A nanobody against a bacterial DUF2958 protein

The target is a bacterial protein containing a DUF2958 domain, and the sequence used here may be just one domain of it. The binder is a nanobody of 125 residues.

Target sequence: MNRLITPEFIAECQAYPLGSQSKSDNPEVVAKFFDSYGSASWYVIELDPEQEMAFGYVTGLQQDELGYFSISELASIIHPTLQVPRIEQDAYFSKCRLNEVK

Starting nanobody: QVQLVETGGGLVQTGGSLRLSCKASGRTRSIFLIGWFRQAPGKERDFVAKILQIGGSTTYADSVKGRFTISRDNASNMVYLLMNNLKPEDTAVYYCAALIRYDEDDEGPEAYDYWGQGTQVTVSS

Backbone model:
């Protein structure tokens, strides 16, 4: 488990394994990660905690899009100058529908 | 909106080797896995191999296990199928395909959302 895969995060995502919301046009977004030193956000829709893989909505990069991302990769992103981790979970995020974050 | 293009097909003698390439473009971050299928004349498309986009886990059909190797270059959005010790029964049109949303049956062609146009592999005796 990496620093971003906390017991609280797992509990929030436990009902939402990969594929669980595949038939919904407007799925639940159950958690959010963000870049503390940039504009990118990763909105989690589904999680496989063993593979540390999420399906979700990514904003603030080249384009906003649904896709798969690795939580372990997010945990490994380091500010090149400050040498600190950049990506954190938004502790104030409340579960909502995907259309509400677009 | 994913586009896939296969290259690398051709004519080869029994026992020979070929490497097929699948270039993915468009919304490639949406891809859960890339699979290779093949279709001989008058037959249905048969599963050959698949590779997950994250983690790189691979699965092979029994008929090609030990002879074929699927691999991925993350930097170039390329997936390769290295085919060794080719046999006449490997003759087919080979297709790469992308699966966007995970489903239980990811070895059936119906689970895949985007397909390339195919590349012919012919293995002569």
């Amino acid at each position: 488990m990496n620093r971003l895969i906390t017991p609280e995060f797992i509990a929030e995502c436990q009902a939402y394994p990969l594929g669980s919301q595949s038939k919904s046009d407007n799925p639940e977004v159950v958690a959010k990660f963000f870049d503390s030193y940039g504009s990118a956000s990763w909105y989690v829709i589904e999680l496989d905690p063993e593979q540390e893989m999420a399906f979700g909505y990514v904003t603030g990069l080249q384009q906003d899009e649904l896709g798969y991302f690795s939580i372990s990769e997010l945990a490994s992103i380091i500010h090149p100058t400050l040498q600190v981790p950049r990506i954190e979970q938004d502790a104030y995020f409340s579960k909502c529908r995907l259309n509400e974050v677009k | 909106q994913v586009q896939l293009v296969e290259t690398g097909g051709g004519l080869v003698q029994t026992g020979g080797s070929l490497r097929l390439s699948c270039k993915a473009s468009g919304r490639t971050r949406s891809i859960f896995l890339i699979g290779w299928f093949r279709q001989a004349p008058g037959k249905e498309r048969d599963f050959v191999a698949k590779i997950l986009q994250i983690g790189g886990s691979t699965t092979y059909a029994d008929s090609v296990k030990g002879r074929f190797t699927i691999s991925r270059d993350n930097a170039s959005n390329m997936v390769y199928l290295l085919m060794n010790n080719l046999k006449p029964e490997d003759t087919a049109v080979y297709y790469c395909a992308a699966l966007i949303r995970y489903d239980e049956d990811d070895e059936g062609p119906e689970a895949y959302d985007y397909w390339g146009q195919g590349t012919q592999v012919t293995v002569s005796s």

The site is a stretch of β-strands and the loops beside them. On the target's strands, the hydrophobic and aromatic residues Met53, Phe55 and Tyr68 are flanked by the acids Glu46 and Glu65, while the loops contribute Leu18 and Ser22. The starting nanobody meets this surface with Arg29 and Phe32 of CDR1, Ile54 of CDR2, and Ile100, Arg101 and Tyr102 of CDR3. Residues are numbered sequentially along each chain, without an antibody numbering scheme.

Every structure here is computed, and every verdict on binding is a prediction drawn from a modelled interface rather than a measurement. Each trial mutates the working design, meaning the best nanobody so far, and is compared with it.

Trial 1. Leu52→Asn replaces a hydrophobic CDR2 residue that has no steady contact with the target. What the mutation does, in the prediction, is reduce binding. The variant cannot be placed on the target with confidence. No direct contact explains this, although a polar amide may change how the loop sits. Leu52 stays.

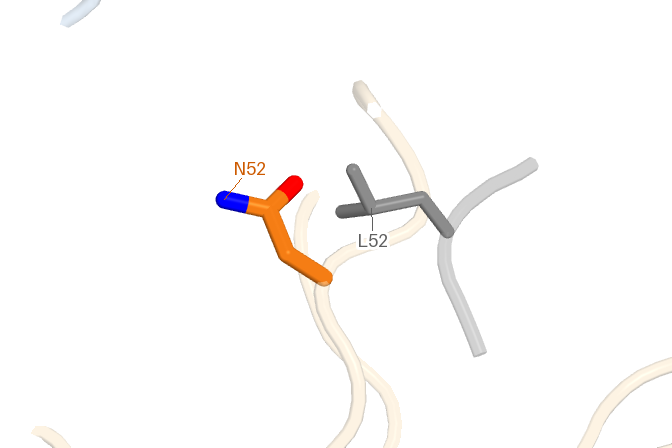
Leu52→Asn, with the old side chain in gray and the new one in orange; target residues, blue in these close-ups, are too distant to be drawn here. The close-ups each come from a single predicted structure, whose polar contacts are dashed; only those that persist from model to model count as bonds in the text.

Trial 2. Tyr102→Gln alters a CDR3 residue that rests against the target's Leu18. Relative to the working design, it weakens the predicted association, and the model settles on no dependable binding arrangement. An aromatic ring offers leucine a broad nonpolar face, which a flexible, polar glutamine probably cannot supply. Tyr102 is retained.

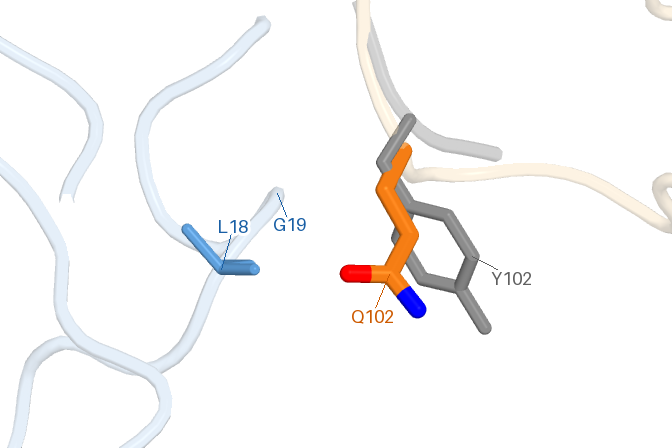
Tyr102→Gln beside the target's Leu18 and Gly19.

Trial 3. Gly55→Arg adds a long, positive side chain to CDR2, where the glycine makes no lasting contact. What this variant does to predicted binding is improve it. Arg55 lies against the target's Gln51 and hydrogen-bonds to its backbone. Elsewhere, the binder's Tyr102 gains contact with the target's Gly19, while its Ile54 loses touch with the target's Phe69. The likely benefit is reach, since arginine can donate a hydrogen bond to a group that glycine cannot approach. Arg55 enters the working design.

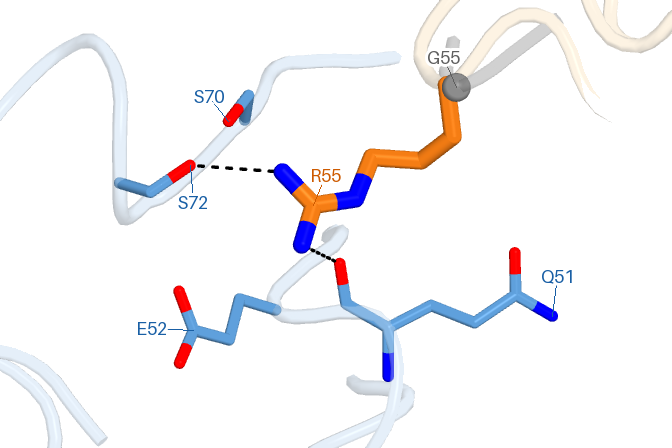
Gly55→Arg with the target's Gln51, Glu52, Ser70 and Ser72.

Trial 4. Phe32→Trp enlarges the CDR1 ring that sits against the target's Met53 and Tyr68. With this mutation, the modelled interaction is severely undermined, and no reliable placement emerges. The bulkier indole may not fit this patch while the rest of the loop remains as it is. Phe32 stays.

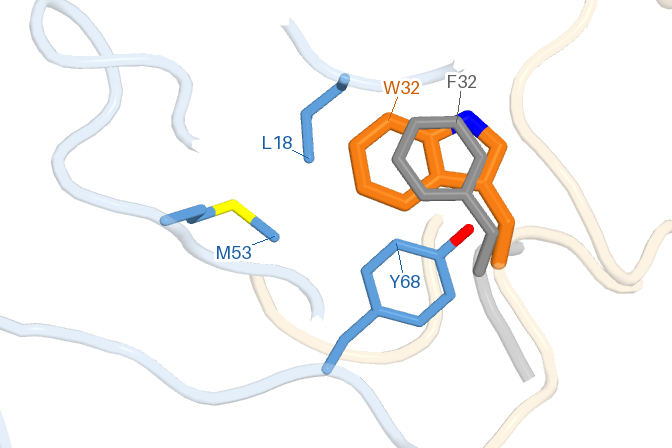
Phe32→Trp with the target's Leu18, Met53 and Tyr68.

Trial 5. Phe32→Tyr adds a hydroxyl to the same ring, and Leu52→Ala shortens a side chain that now just grazes the target's Gln51 and Met53. According to the structural model, the pair decreases binding. Tyr32 keeps the contacts with Met53 and Tyr68 and also reaches the target's Leu18, while Ala52 makes no steady contact. The cost could lie in a hydroxyl among nonpolar groups or in the lost leucine bulk, and the trial cannot separate the two. Neither is kept.

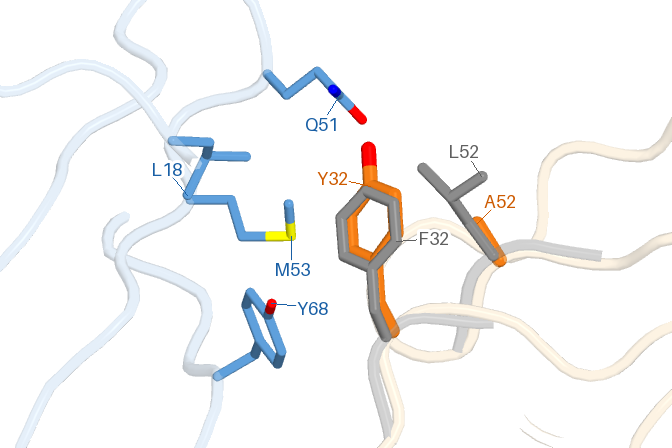
Phe32→Tyr and Leu52→Ala with the target's Leu18, Gln51, Met53 and Tyr68.

Trial 6. Arg29→Ser in CDR1 is combined with Ile100→Glu in CDR3. Arg29 lies along the target's Glu65 and forms a salt bridge with it, and both binder residues hydrogen-bond through their backbones to the target's Tyr68. The model flags this variant as probably looser than the working design. Those backbone bonds survive, but Ser29 offers Glu65 only a hydrogen bond, and the binder's Tyr102 loses a backbone bond to Tyr68. Giving up a salt bridge and bringing an acid to an already acidic site could each contribute. Both mutations are dropped.

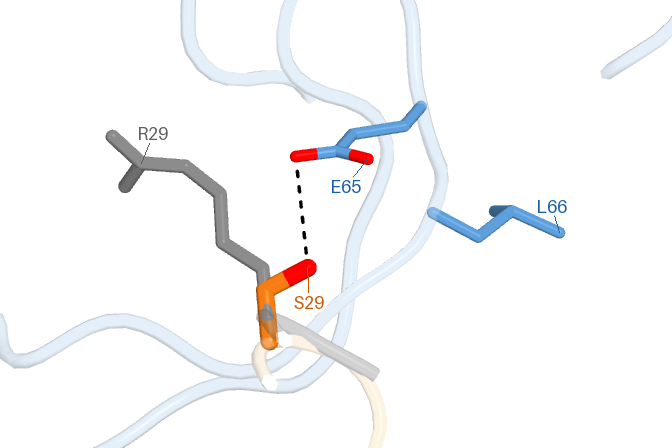
Arg29→Ser with the target's Glu65 and Leu66.

Trial 7. Phe32→Ile removes the ring facing the target's Met53 and Tyr68, while Ile100→Lys puts a positive charge on a residue whose backbone bonds to Tyr68. What the pair does is sharply reduce predicted binding. The model cannot dock the variant convincingly. A branched side chain may be a poor substitute for a flat ring, but the lysine could equally be responsible. The working design is unchanged.

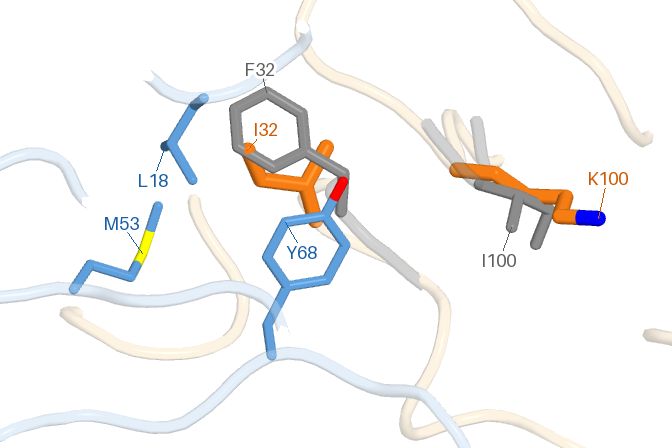
Phe32→Ile and Ile100→Lys with the target's Leu18, Met53 and Tyr68.

Trial 8. Phe32→Glu places an acid against the target's Met53 and Tyr68. With it comes Arg101→Lys, at a CDR3 residue that contacts the target's Ser22 and Phe55 and forms a salt bridge with Glu46. Relative to the working design, the computed association is greatly weakened, and the binding arrangement becomes uncertain. Burying a carboxylate is generally costly, and lysine keeps arginine's charge without its flat, hydrogen-bonding guanidinium group. Either change might account for the result, and neither goes forward.

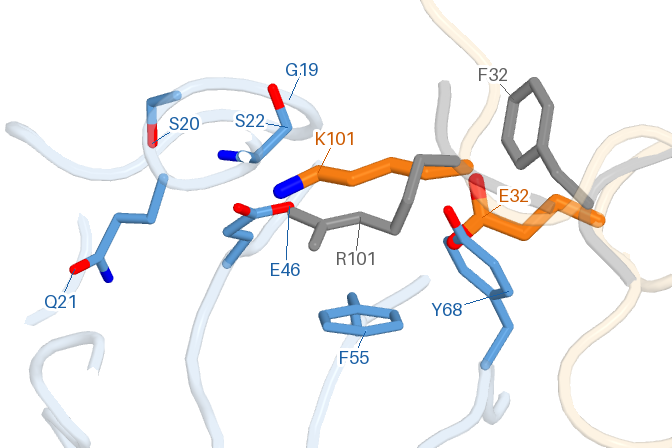
Arg101→Lys and Phe32→Glu, laid onto the earlier design's pose, with target residues including Ser22, Glu46, Phe55 and Tyr68.

Trial 9. Arg29→Leu exchanges the salt-bridge partner of the target's Glu65 for a hydrophobic residue. What this variant does to modelled binding is reduce it. Leu29 nestles against the target's Val58, Glu65 and Gly67 and keeps the backbone bond to Tyr68, and the binder's Ile54 regains contact with the target's Phe69. In this arrangement, the added nonpolar contact apparently does not repay the lost charge pair. Arg29 stays.

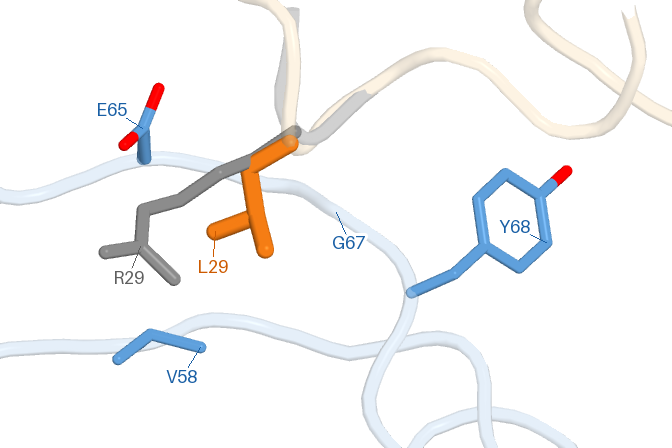
Arg29→Leu with the target's Val58, Glu65, Gly67 and Tyr68.

Trial 10. Leu52→Asn returns, now with Arg55 in the binder and with the leucine lightly brushing the target's Gln51 and Met53. As a result of the mutation, the predicted interaction is badly undermined. Asn52 holds no steady contact, and Arg55 loses its hydrogen bond to the backbone of Gln51. This suggests that position 52 acts indirectly, here by affecting how CDR2 presents the arginine. The mutation is set aside.

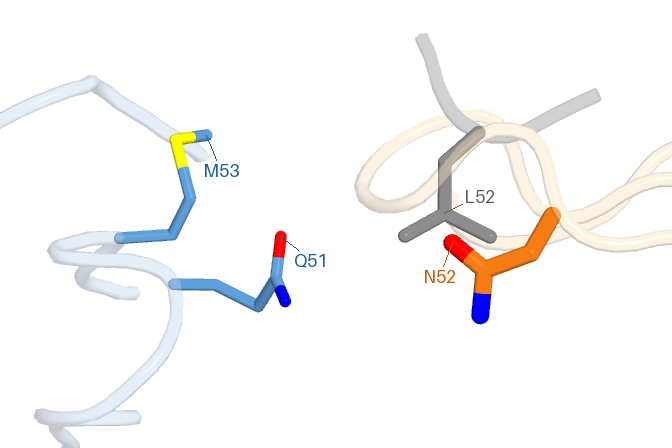
Leu52→Asn with the target's Gln51 and Met53.

Trial 11. Arg29→Thr puts a small, branched, polar residue in place of the arginine paired with the target's Glu65. According to the structural model, it decreases binding. Thr29 hydrogen-bonds to Glu65 and keeps the backbone bond to the target's Tyr68, while the binder's Tyr102 loses contact with the target's Gly19. As with serine, a neutral hydrogen bond seems to be worth less than the salt bridge in this pose. Arg29 is again retained.

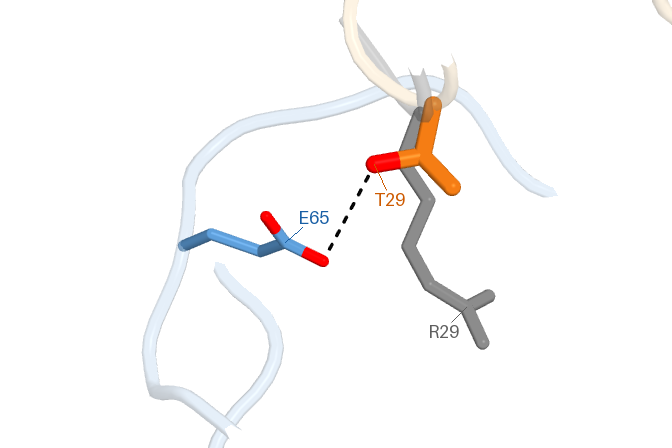
Arg29→Thr with the target's Glu65.

Trial 12. Arg29→Leu and Phe32→Trp are made together, changing both the partner of the target's Glu65 and the ring on its Met53 and Tyr68. The model flags the pair as probably tighter than the working design. The nanobody shifts on the target. Leu29 contacts Val58, Glu65 and Gly67, with its backbone now bonding to Glu65 instead of Tyr68, and Trp32 rests on Tyr68 but not Met53. More of CDR1 engages: the backbones of Gly26 and Thr28 bond to the target's Gln63 and Glu65, respectively, and Arg27 bonds to the backbone of the target's Leu66. In exchange, the binder gives up the bonds from Arg55 to Gln51 and from Ile100 to Tyr68, along with Tyr102's contact with Leu18. Each mutation alone lowers predicted binding, so the gain belongs to the combination, probably because the new pose accommodates the indole and lays CDR1 along the target's strand. Both are carried forward.

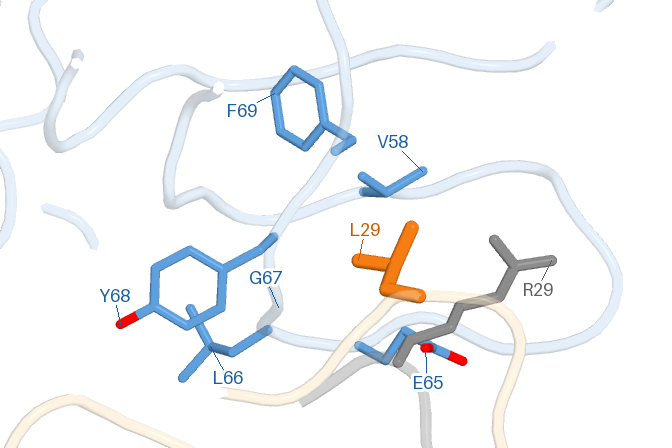
Arg29→Leu with the target's Val58, Glu65, Leu66, Gly67, Tyr68 and Phe69.

Trial 13. Asp113→Asn removes a negative charge from a CDR3 residue with no steady target contact. What this small change does is greatly reduce predicted binding, leaving no trustworthy model of the complex. The interface contacts offer no explanation, though the aspartate may help to hold the long CDR3 in shape. Asp113 stays.

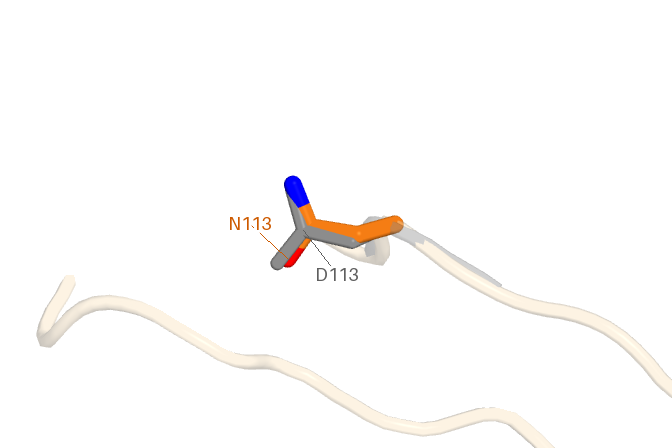
Asp113→Asn, laid onto the earlier design's pose, with no target residue close enough to draw.

Trial 14. Ser57→Thr adds a methyl group to a CDR2 residue that does not steadily touch the target. Relative to the working design, the predicted association is much weaker, and the nanobody's position is no longer well defined. The contacts do not account for so large an effect. Ser57 is kept.

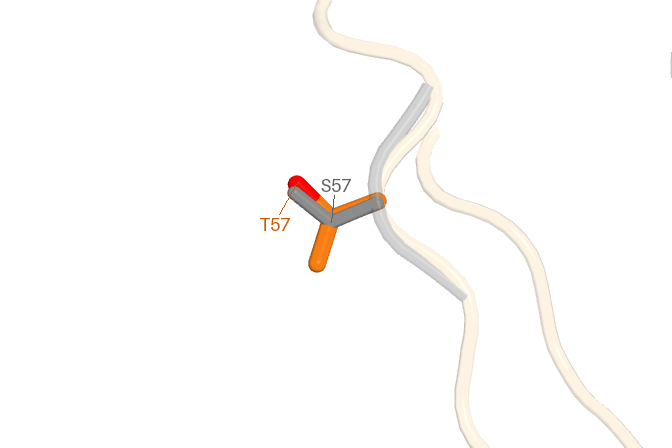
Ser57→Thr, laid onto the earlier design's pose, with no target residue near enough to show.

Trial 15. Leu52→Asn is made in the shifted pose, where the leucine has no steady contact with the target. What the variant does to computed binding here is improve it. Asn52 makes no steady contact either, and the binder's Arg27 loses a salt bridge with the target's Glu65, so the contacts do not explain the gain. Set beside trials 1 and 10, the result suggests an indirect effect that depends on the rest of the design. Asn52 joins the working design.

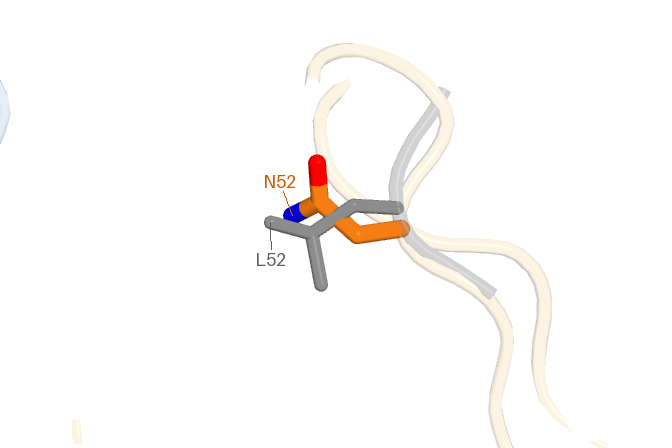
Leu52→Asn, with no target residue within drawing range.

Trial 16. Leu33→Gly removes the side chain next to Trp32 in CDR1, at a position with no lasting target contact. Owing to this mutation, the modelled interaction is severely undermined, and no convincing complex is found. A loss of internal support, together with glycine's flexibility, may unsettle a loop that now supplies much of the interface. Leu33 stays.

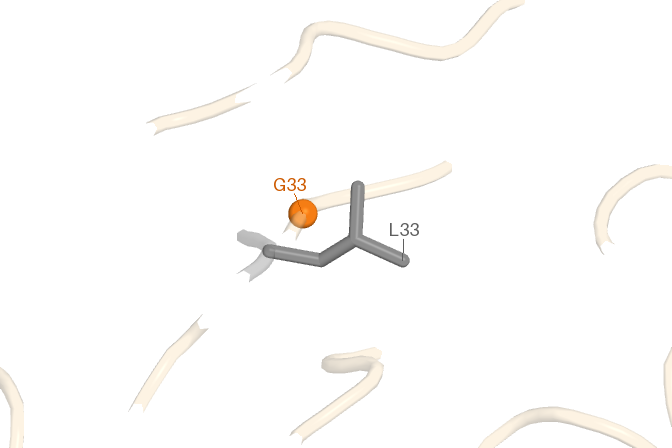
Leu33→Gly, with no target residue close enough to appear.

Trial 17. Ser57→Thr is repeated with Asn52 present, the serine still making no steady contact. According to the structural model, it leaves binding essentially unaffected. Thr57 does not engage the target either. The contrast with trial 14 suggests that residue 52 influences what CDR2 tolerates, though the contacts do not show how. With nothing gained, Ser57 remains.

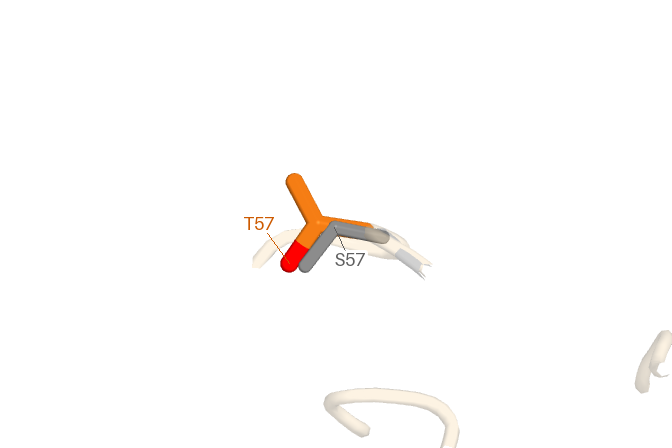
Ser57→Thr, with no target residue near enough to draw.

Trial 18. Ser57→Thr is paired with Gly108→Glu in CDR3, and neither original residue has a steady hold on the target. The model flags this variant as probably far looser than the working design and cannot position it reliably. Since Thr57 alone is neutral in this background, suspicion falls on Glu108, alone or in combination. The loop may need glycine's backbone freedom, or may not tolerate another acid in an already acidic stretch. Neither mutation is adopted.

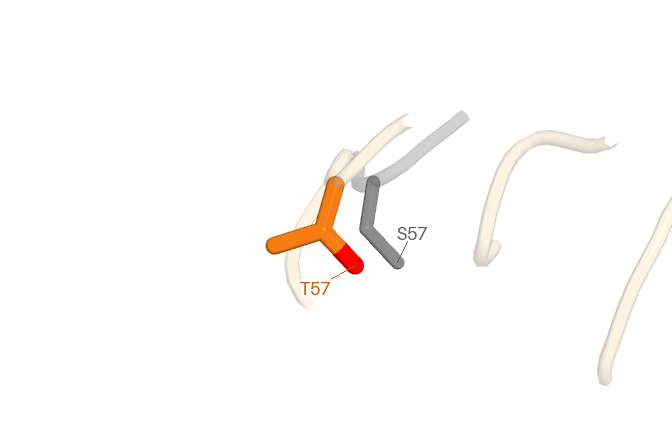
Ser57→Thr, with no target residue in range of the close-up.

The best design overall is the one from trial 15. It carries Arg29→Leu, Phe32→Trp, Leu52→Asn and Gly55→Arg, and it is predicted to bind far better than the starting nanobody, with a confidently modelled interface.

Final nanobody: QVQLVETGGGLVQTGGSLRLSCKASGRTLSIWLIGWFRQAPGKERDFVAKINQIRGSTTYADSVKGRFTISRDNASNMVYLLMNNLKPEDTAVYYCAALIRYDEDDEGPEAYDYWGQGTQVTVSS

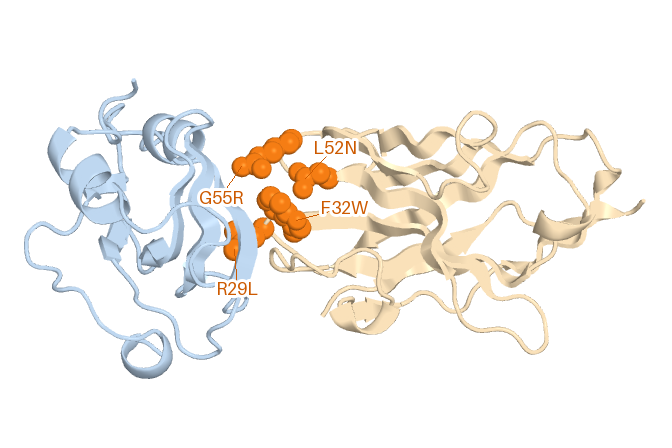
The whole final complex, with the target in pale blue, the binder in pale orange and the side chains that differ from the start as orange spheres.

The predictions favor a binder that runs CDR1 along the target from Gln63 to Tyr68. In the final design, binder residues 26 to 30 form hydrogen bonds there, largely through their backbones. Leu29 supplies a nonpolar side chain for the target's Val58 and Gly67, and Trp32 an aromatic face for its Tyr68. These two are favored only as a pair: with Phe32 in place, arginine is the best residue tried at position 29.

In CDR2, the models favor a long, positive side chain at position 55, where arginine ends up forming a salt bridge with the target's Asp48 and a hydrogen bond with Gln51. Beside it, the hydrophobic Ile54 covers the target's Met53 and Tyr68. In CDR3, an aromatic residue is preferred to glutamine at position 102, where tyrosine meets the target's Gly19 and Ser22 and bonds through its backbone to Tyr68. Arg101 lies against the target's Ser22 and Phe55 and bonds to the backbones of Gln21 and Ser24, while Glu104 pairs with the target's Lys23. The contributions of Ile54, Arg101 and Glu104 are never tested in isolation.

The predictions argue against small polar residues at binder position 29 and, less firmly because those variants carry other mutations, against non-aromatic residues at 32 and charges at 100. They also favor leaving Leu33, Gly108 and Asp113 alone, even though none steadily touches the target. Asn52 is favored only once Leu29 and Trp32 are present, so a mutation's predicted value should be judged afresh whenever the pose changes.